# Mutating a minibinder against a Sinobacterium DUF1508 protein

The target was a DUF1508 domain-containing protein from Sinobacterium.

Target sequence: MDNSISETITDNGKTLTIKVTENDQGWWLEIVSSNDNITNYEDAFESEQAALEEARAAVAECGVDSFFW

Starting binder: SLLLKIGGYYILAFRARAIDKNGNEVVFPNIVRMKSPEKAEKLREFLERISGEKIENPFQVIPIEIRSPEDVEELIELVGAPPSMRRLLEALEQ

The predicted pose of the binder on its target:
């Protein structure tokens, strides 16, 4: 069963959209910045929850600004 | 080799440009987070080869021109096939 979710995080006028998409290789995480940068991970995750947890941890650890290049 | 590491990931950024079937320029600005230093180094080598430029600082966004589906397939082998990479491949296979 394919699932796709997105959630947003906004900080100081900068917005990140966390997208998790399933395919036959697993759960792919992409973090889309409001300046159109796309941050992606080299490997799919084993579950939707694992991808979401990584995205939230990355934003908490690195800050929203770190996703704008 | 200059590899940026943040939050347990090696990070490289590039901006891929390709011409689609209609003659329109397609731009994919990507930041890739990688656990493997070996894959990250191979991606750096690929980006330098395709662009013809040396990466001189770890925050550099490398402009590359993608001329064929084969270039995208090599890129996918290094960074995986998330939706953004599949869109780039589709743009060239038309």
């Amino acid at each position: 069963m394919d699932n796709s979710i997105s959630e947003t995080i906004t900080d100081n006028g900068k917005t990140l959209t966390i997208k998790v998409t399933e395919n036959d290789q697993g759960w792919w995480l992409e973090i889309v910045s409001s300046n159109d940068n796309i941050t992606n991970y080299e490997d799919a995750f084993e579950s939707e929850q694992a991808a979401l947890e990584e995205a939230r941890a990355a934003v908490a650890e690195c800050g929203v600004d770190s996703f704008f290049w | 080799s200059l590899l940026l590491k943040i939050g347990g990931y090696y990070i490289l950024a590039f901006r891929a440009r390709a011409i689609d079937k209609n003659g329109n320029e397609v731009v994919f600005p990507n930041i890739v987070r990688m656990k493997s230093p070996e894959k990250a180094e191979k991606l750096r080598e690929f980006l330098e080869r395709i662009s013809g430029e040396k990466i001189e600082n770890p925050f550099q966004v490398i402009p590359i021109e993608i001329r064929s589906p084969e270039d995208v397939e090599e890129l996918i082998e290094l960074v995986g096939a998330p939706p953004s990479m599949r869109r780039l491949l589709e743009a060239l296979e038309q």

Every structure and outcome here was computed, and none was measured in the lab.

## 1. P29S and P82F

The binder's strand residue P29 lay against target N37 and made a backbone hydrogen bond with I38. Its loop residue P82 touched target W28, E30 and N40.

The mutant ranked higher and became the template. S29 kept the backbone bond, while F82 packed against W28 and N40. Serine may suit a strand better than proline, and phenylalanine offers W28 a broad aromatic surface, but either mutation could explain the gain.

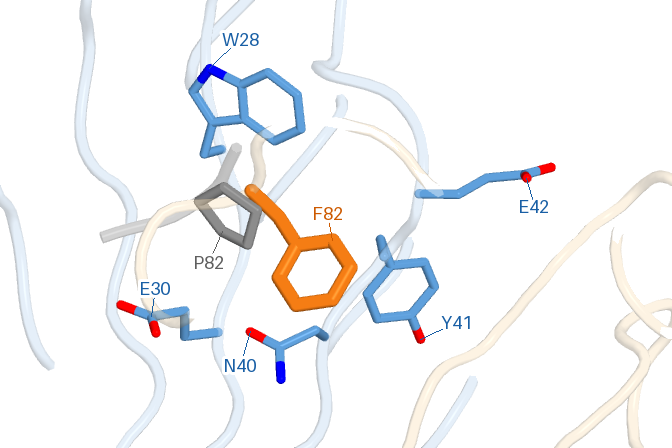
P82F near target W28, E30 and N40, with the old side chain gray, the new one orange and target residues blue. These views use one predicted model apiece and draw its polar contacts as dashes; the text counts only contacts that most of the models share.

## 2. A13G and R33T

Binder A13 touched target W69. On the pairing strand, binder R33 bonded to the backbone of target N40 and E42, packed against T39 and Y41, and formed a salt bridge with E54.

These mutations were predicted to destabilize the complex severely, and no reliable pose emerged. Threonine lacks arginine's reach and charge, and glycine takes a methyl group away from W69; both losses may have mattered.

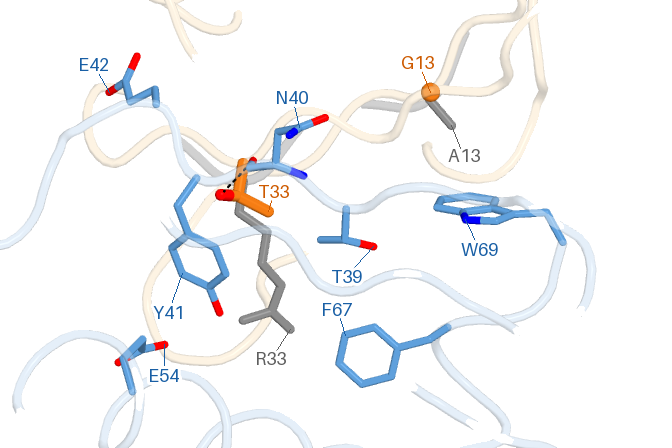
R33T and A13G with target T39, Y41, E54 and W69.

## 3. D71E and F82K

In the binder, helix residue D71 had no lasting target contact, while F82 rested on target W28 and N40.

The pair ranked far lower. E71 stayed off the interface. K82 touched W28 and E30 and hydrogen-bonded to N40, but binder S84 lost its bond to N40 and binder R87 its salt bridge to E30. Lysine may have competed with its neighbors for these partners.

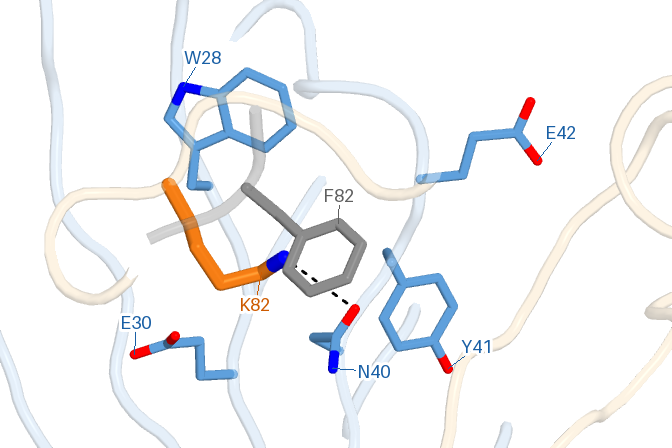
F82K beside target W28, E30 and N40.

## 4. M34Q and S84A

The binder's M34 leaned on target E42 from the pairing strand, and its helix residue S84 hydrogen-bonded to target N40.

This mutant fell far below the template and could not be placed with confidence. Alanine has no hydroxyl to offer N40, and glutamine is more polar than methionine, though their effects could not be separated.

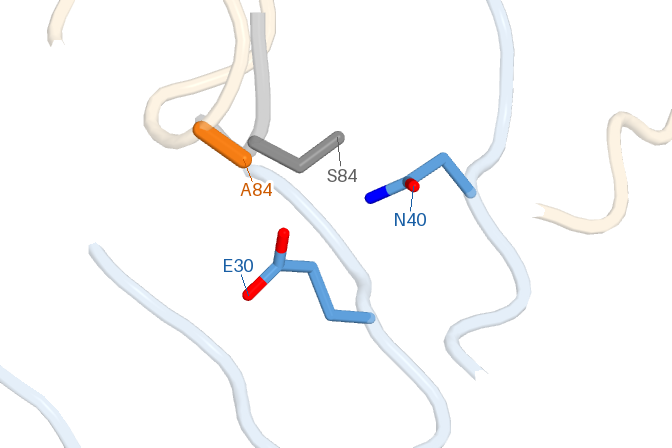
S84A with target E30 and N40.

## 5. I6S and N30Q

Binder loop residue I6 packed against target C62, and binder strand residue N30 hydrogen-bonded to target N40.

Together the mutations were predicted to stabilize the complex, and both were carried forward. S6 only grazed C62. Q30 kept the N40 bond and also reached the backbone of target I38, while binder S29 settled against N37. Glutamine's extra length plausibly helped, although I6S may have contributed.

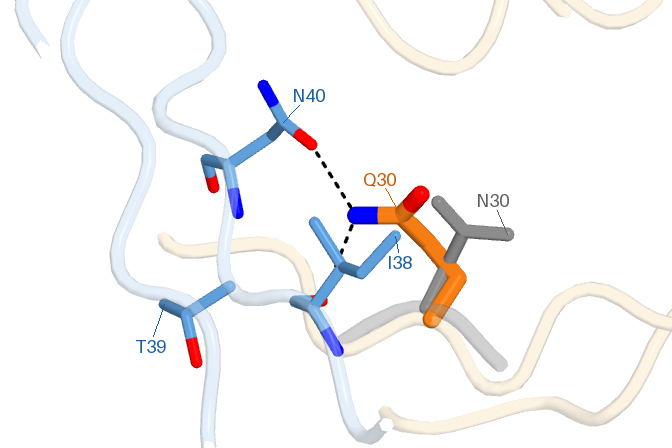
N30Q alongside target I38, T39 and N40.

## 6. I31R and I66L

In the middle of the pairing strand, binder I31 touched target N37, T39 and W69 and made backbone bonds with I38 and N40. Binder I66, on another strand, had no consistent target contact.

The mutant ranked much lower. L66 remained uninvolved. R31 preserved the strand pairing, still touched W69 and bonded to the backbone of target S66, but binder L4, I11 and A13 all lost W69. Arginine probably disrupted the nonpolar pocket around that tryptophan.

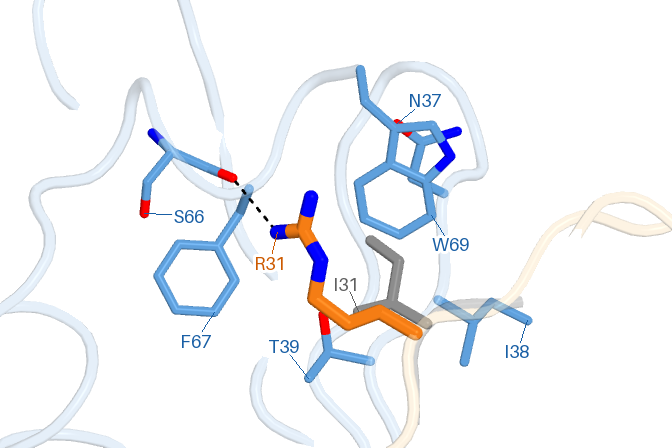
I31R among target N37, T39, S66 and W69.

## 7. L4E

L4, in a binder loop, packed against target W69.

This mutation alone was predicted to destabilize the complex strongly, leaving no trustworthy pose. A charged carboxylate is likely a poor replacement for leucine against the tryptophan ring.

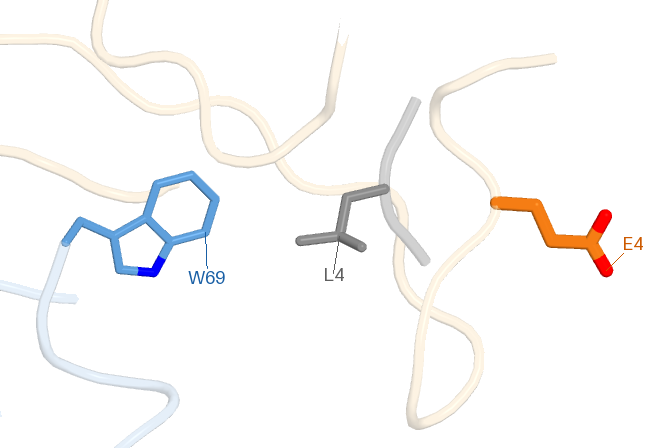
L4E near target W69, with the mutant laid onto the template's pose.

## 8. I31R and F82P

Binder I31 sat against target N37, T39 and W69, and binder F82, here returned to proline, against target W28 and N40.

The result ranked far below the template. P82 retained both partners, and binder S84 gained hydrogen bonds to target E30. R31 again reached the target's S66 backbone as binder L4, I11 and A13 parted from W69. That repeated disruption pointed toward the arginine, without clearing the proline.

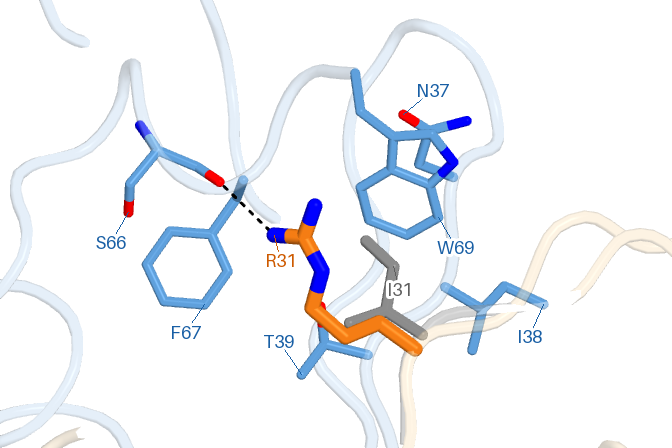
I31R with target T39, S66 and W69.

## 9. K35A and A81L

Both positions lay in binder loops. K35 hydrogen-bonded to target E42 through its backbone, and A81 brushed target W28.

The mutant ranked lower. A35 only skimmed E42, and L81 gained no real hold on W28. Binder S84 picked up a bond to target E30, but binder S29 lost both N37 and its backbone bond to I38, suggesting that the strand pairing had loosened.

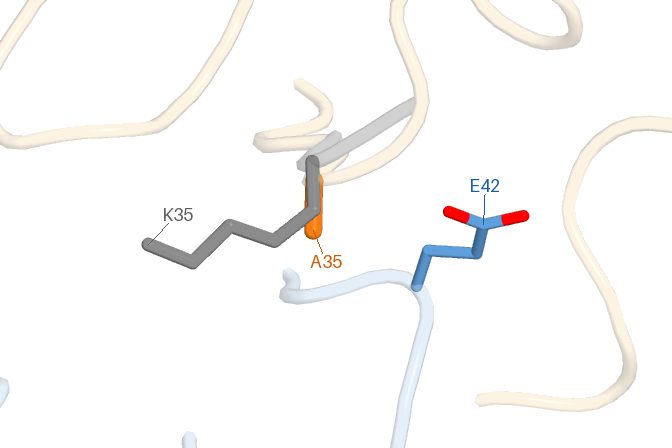
K35A next to target E42.

## 10. I31R and V79S

Binder I31, in contact with target N37, T39 and W69, was mutated along with binder V79, a helix residue that grazed target E42.

A large destabilization of the complex was predicted. S79 stayed as marginal as the valine. R31 bonded to the target's S66 backbone, and W69 again lost binder L4, I11 and A13, so the arginine was the likelier cause.

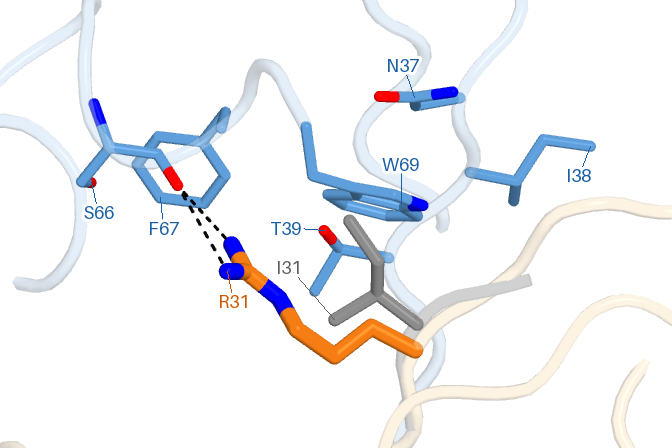
I31R and the surrounding target residues N37, S66 and W69.

## 11. I31R and E53K

This mutant combined the replacement of binder I31, beside target W69, with a charge reversal at binder E53, a loop residue without a stable target contact.

It ranked far lower. K53 found no partner. Binder S29 gained a hydrogen bond to W69 and binder Q30 packed against target I38, but binder L4, I11 and A13 again let go of W69. Although I31R was never tested alone, the same loss accompanied it whatever the second mutation, suggesting that new polar bonds could not replace the pocket.

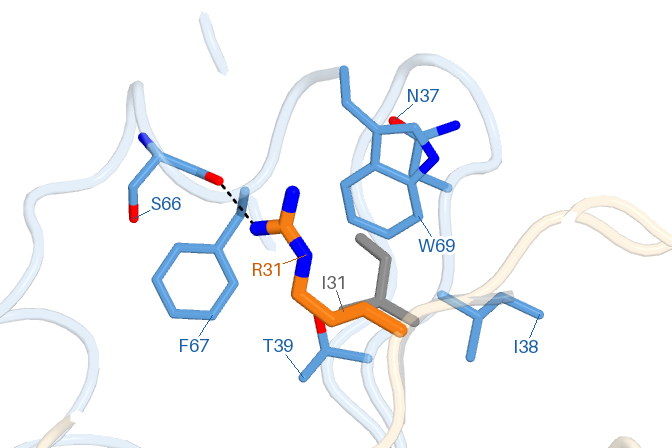
I31R near target I38, S66 and W69.

## 12. A81N

The binder's loop residue A81 made only glancing contact with target W28.

Asparagine was predicted to stabilize the complex, and this mutant became the template. N81 lightly touched target Q25 as well as W28. A small polar side chain may suit this edge, but such faint contacts did not really explain the gain.

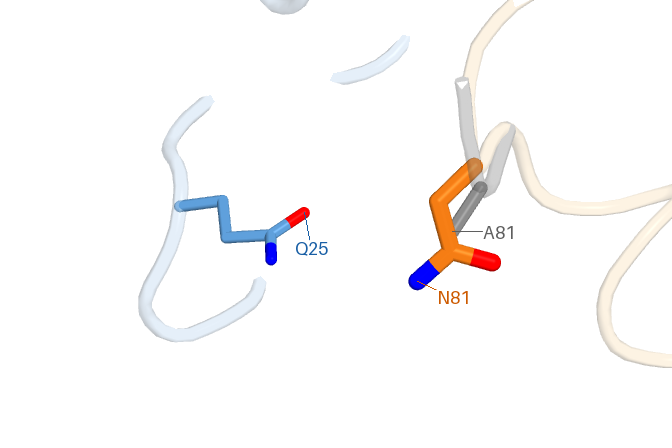
A81N beside target Q25.

## 13. I11S

From the binder's first strand, I11 packed against target W69.

Serine sent the design far down the ranking. S11 made no lasting target contact, and binder L4 lost W69 too. Binder Q30 also lost its bond to target I38, and binder I31 its contact with N37. Isoleucine's bulk apparently supported both the pocket and the adjoining interface.

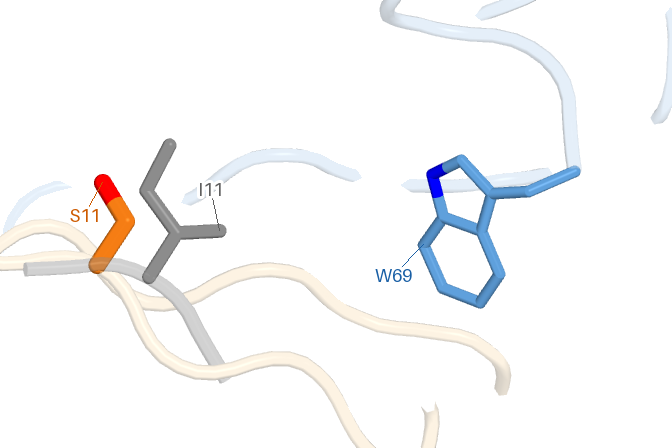
I11S with target W69.

## 14. V72L and R87E

Both residues sat in binder helices. V72 had no persistent target contact, while R87 formed a salt bridge with target E30.

The mutations were predicted to destabilize the complex substantially. Neither new side chain engaged the target, binder Q30 lost its bonds to I38 and N40, and binder K35 lost its bond to E42. Repulsion between binder E87 and target E30 was a likely cause, though L72 could have disturbed the fold.

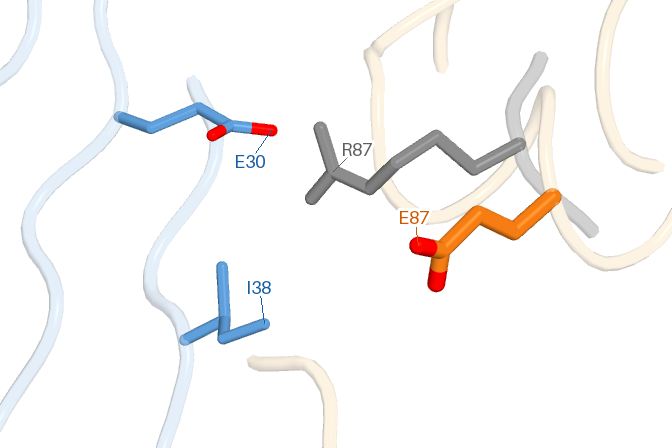
R87E near target E30 and I38.

## 15. Y9I and G80H

In the binder's loops, Y9 packed against target Y41 and E54, and G80 just brushed target E42.

The mutant ranked much lower, with no dependable pose. Isoleucine may not replace a ring against Y41, or histidine may not fit where glycine did.

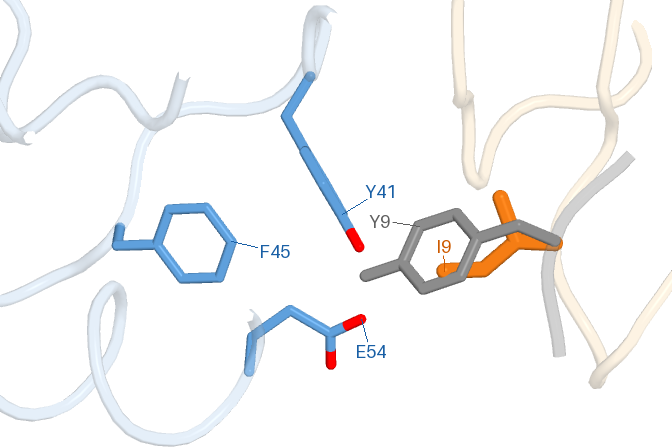
Y9I with target Y41, F45 and E54.

## 16. V32E and S84Q

Both binder residues lay near target N40: V32 grazed it from the pairing strand, and S84 hydrogen-bonded to it.

Here the prediction was a sharply destabilized complex of uncertain geometry. Glutamate may have been repelled by target E42, and glutamine may have been too long to reproduce serine's bond.

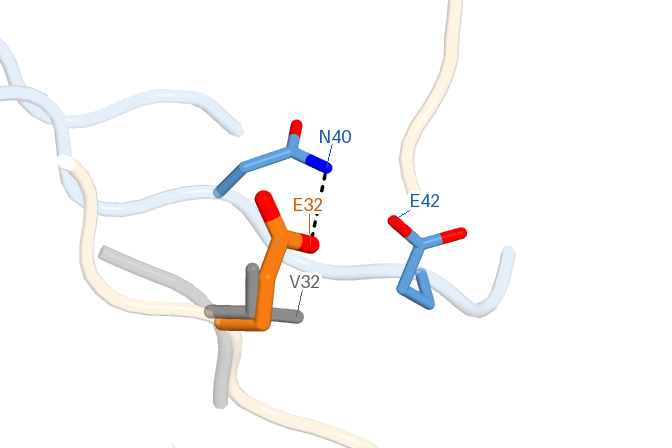
V32E beside target N40 and E42.

## 17. S6N and S29A

Binder S6 skimmed target C62, while binder S29 touched target N37 and paired with the I38 backbone.

This combination ranked far lower. N6 packed against C62. A29 kept the backbone bond but lost N37, and binder K39 lost its salt bridge to target E42. These modest shifts did not readily account for so large a drop.

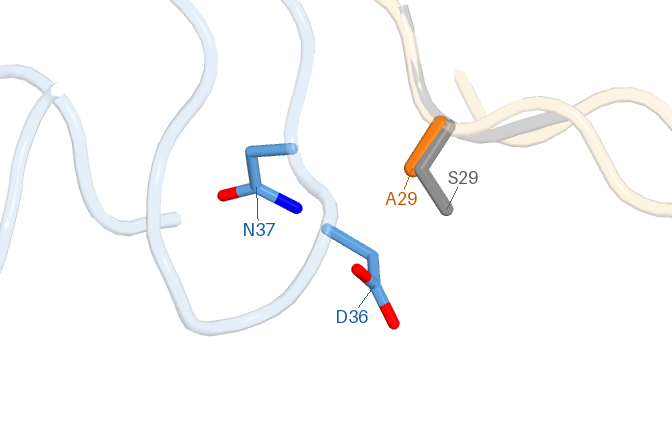
S29A near target D36 and N37.

## The best design

The best design was mutant 12, which carried I6S, P29S, N30Q, A81N and P82F. It ranked far higher than the starting binder, and its interface was predicted with confidence.

Final binder: SLLLKSGGYYILAFRARAIDKNGNEVVFSQIVRMKSPEKAEKLREFLERISGEKIENPFQVIPIEIRSPEDVEELIELVGNFPSMRRLLEALEQ

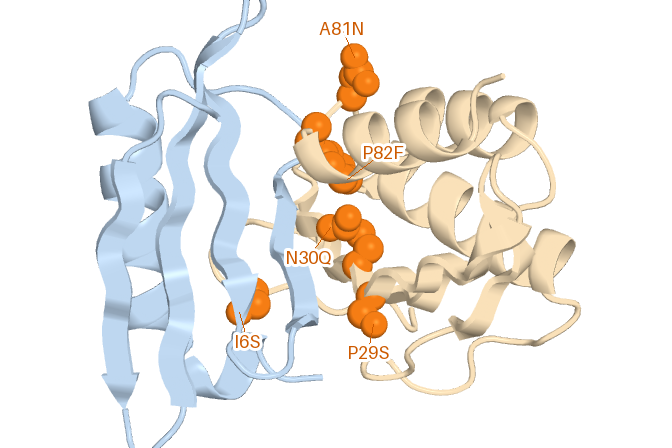
The final complex, with the target pale blue, the binder pale orange and the side chains that differ from the start as orange spheres.

## What the target wants

The predictions favored a binder strand, residues 29 to 33, paired with the target backbone at I38, N40 and E42. The best design had serine at 29, glutamine at 30 to bridge target I38 and N40, and arginine at 33 against target T39 and Y41.

The clearest preference was for a nonpolar pocket around target W69, built from binder L4, I11, A13, I31 and V61. Single mutations argued against charge at 4 and a small polar residue at 11, and every mutant with arginine at 31 ranked far lower.

The predictions also favored asparagine at binder 81. Less certainly, since mutations came in pairs, they favored aromatic rings at binder 9 and 82, facing target Y41 and W28, and serine at 84 for target N40. Positive binder residues, K39 and R87, matched target E42 and E30, so acidic side chains near those glutamates look best avoided, as does trading the W69 pocket for extra hydrogen bonds.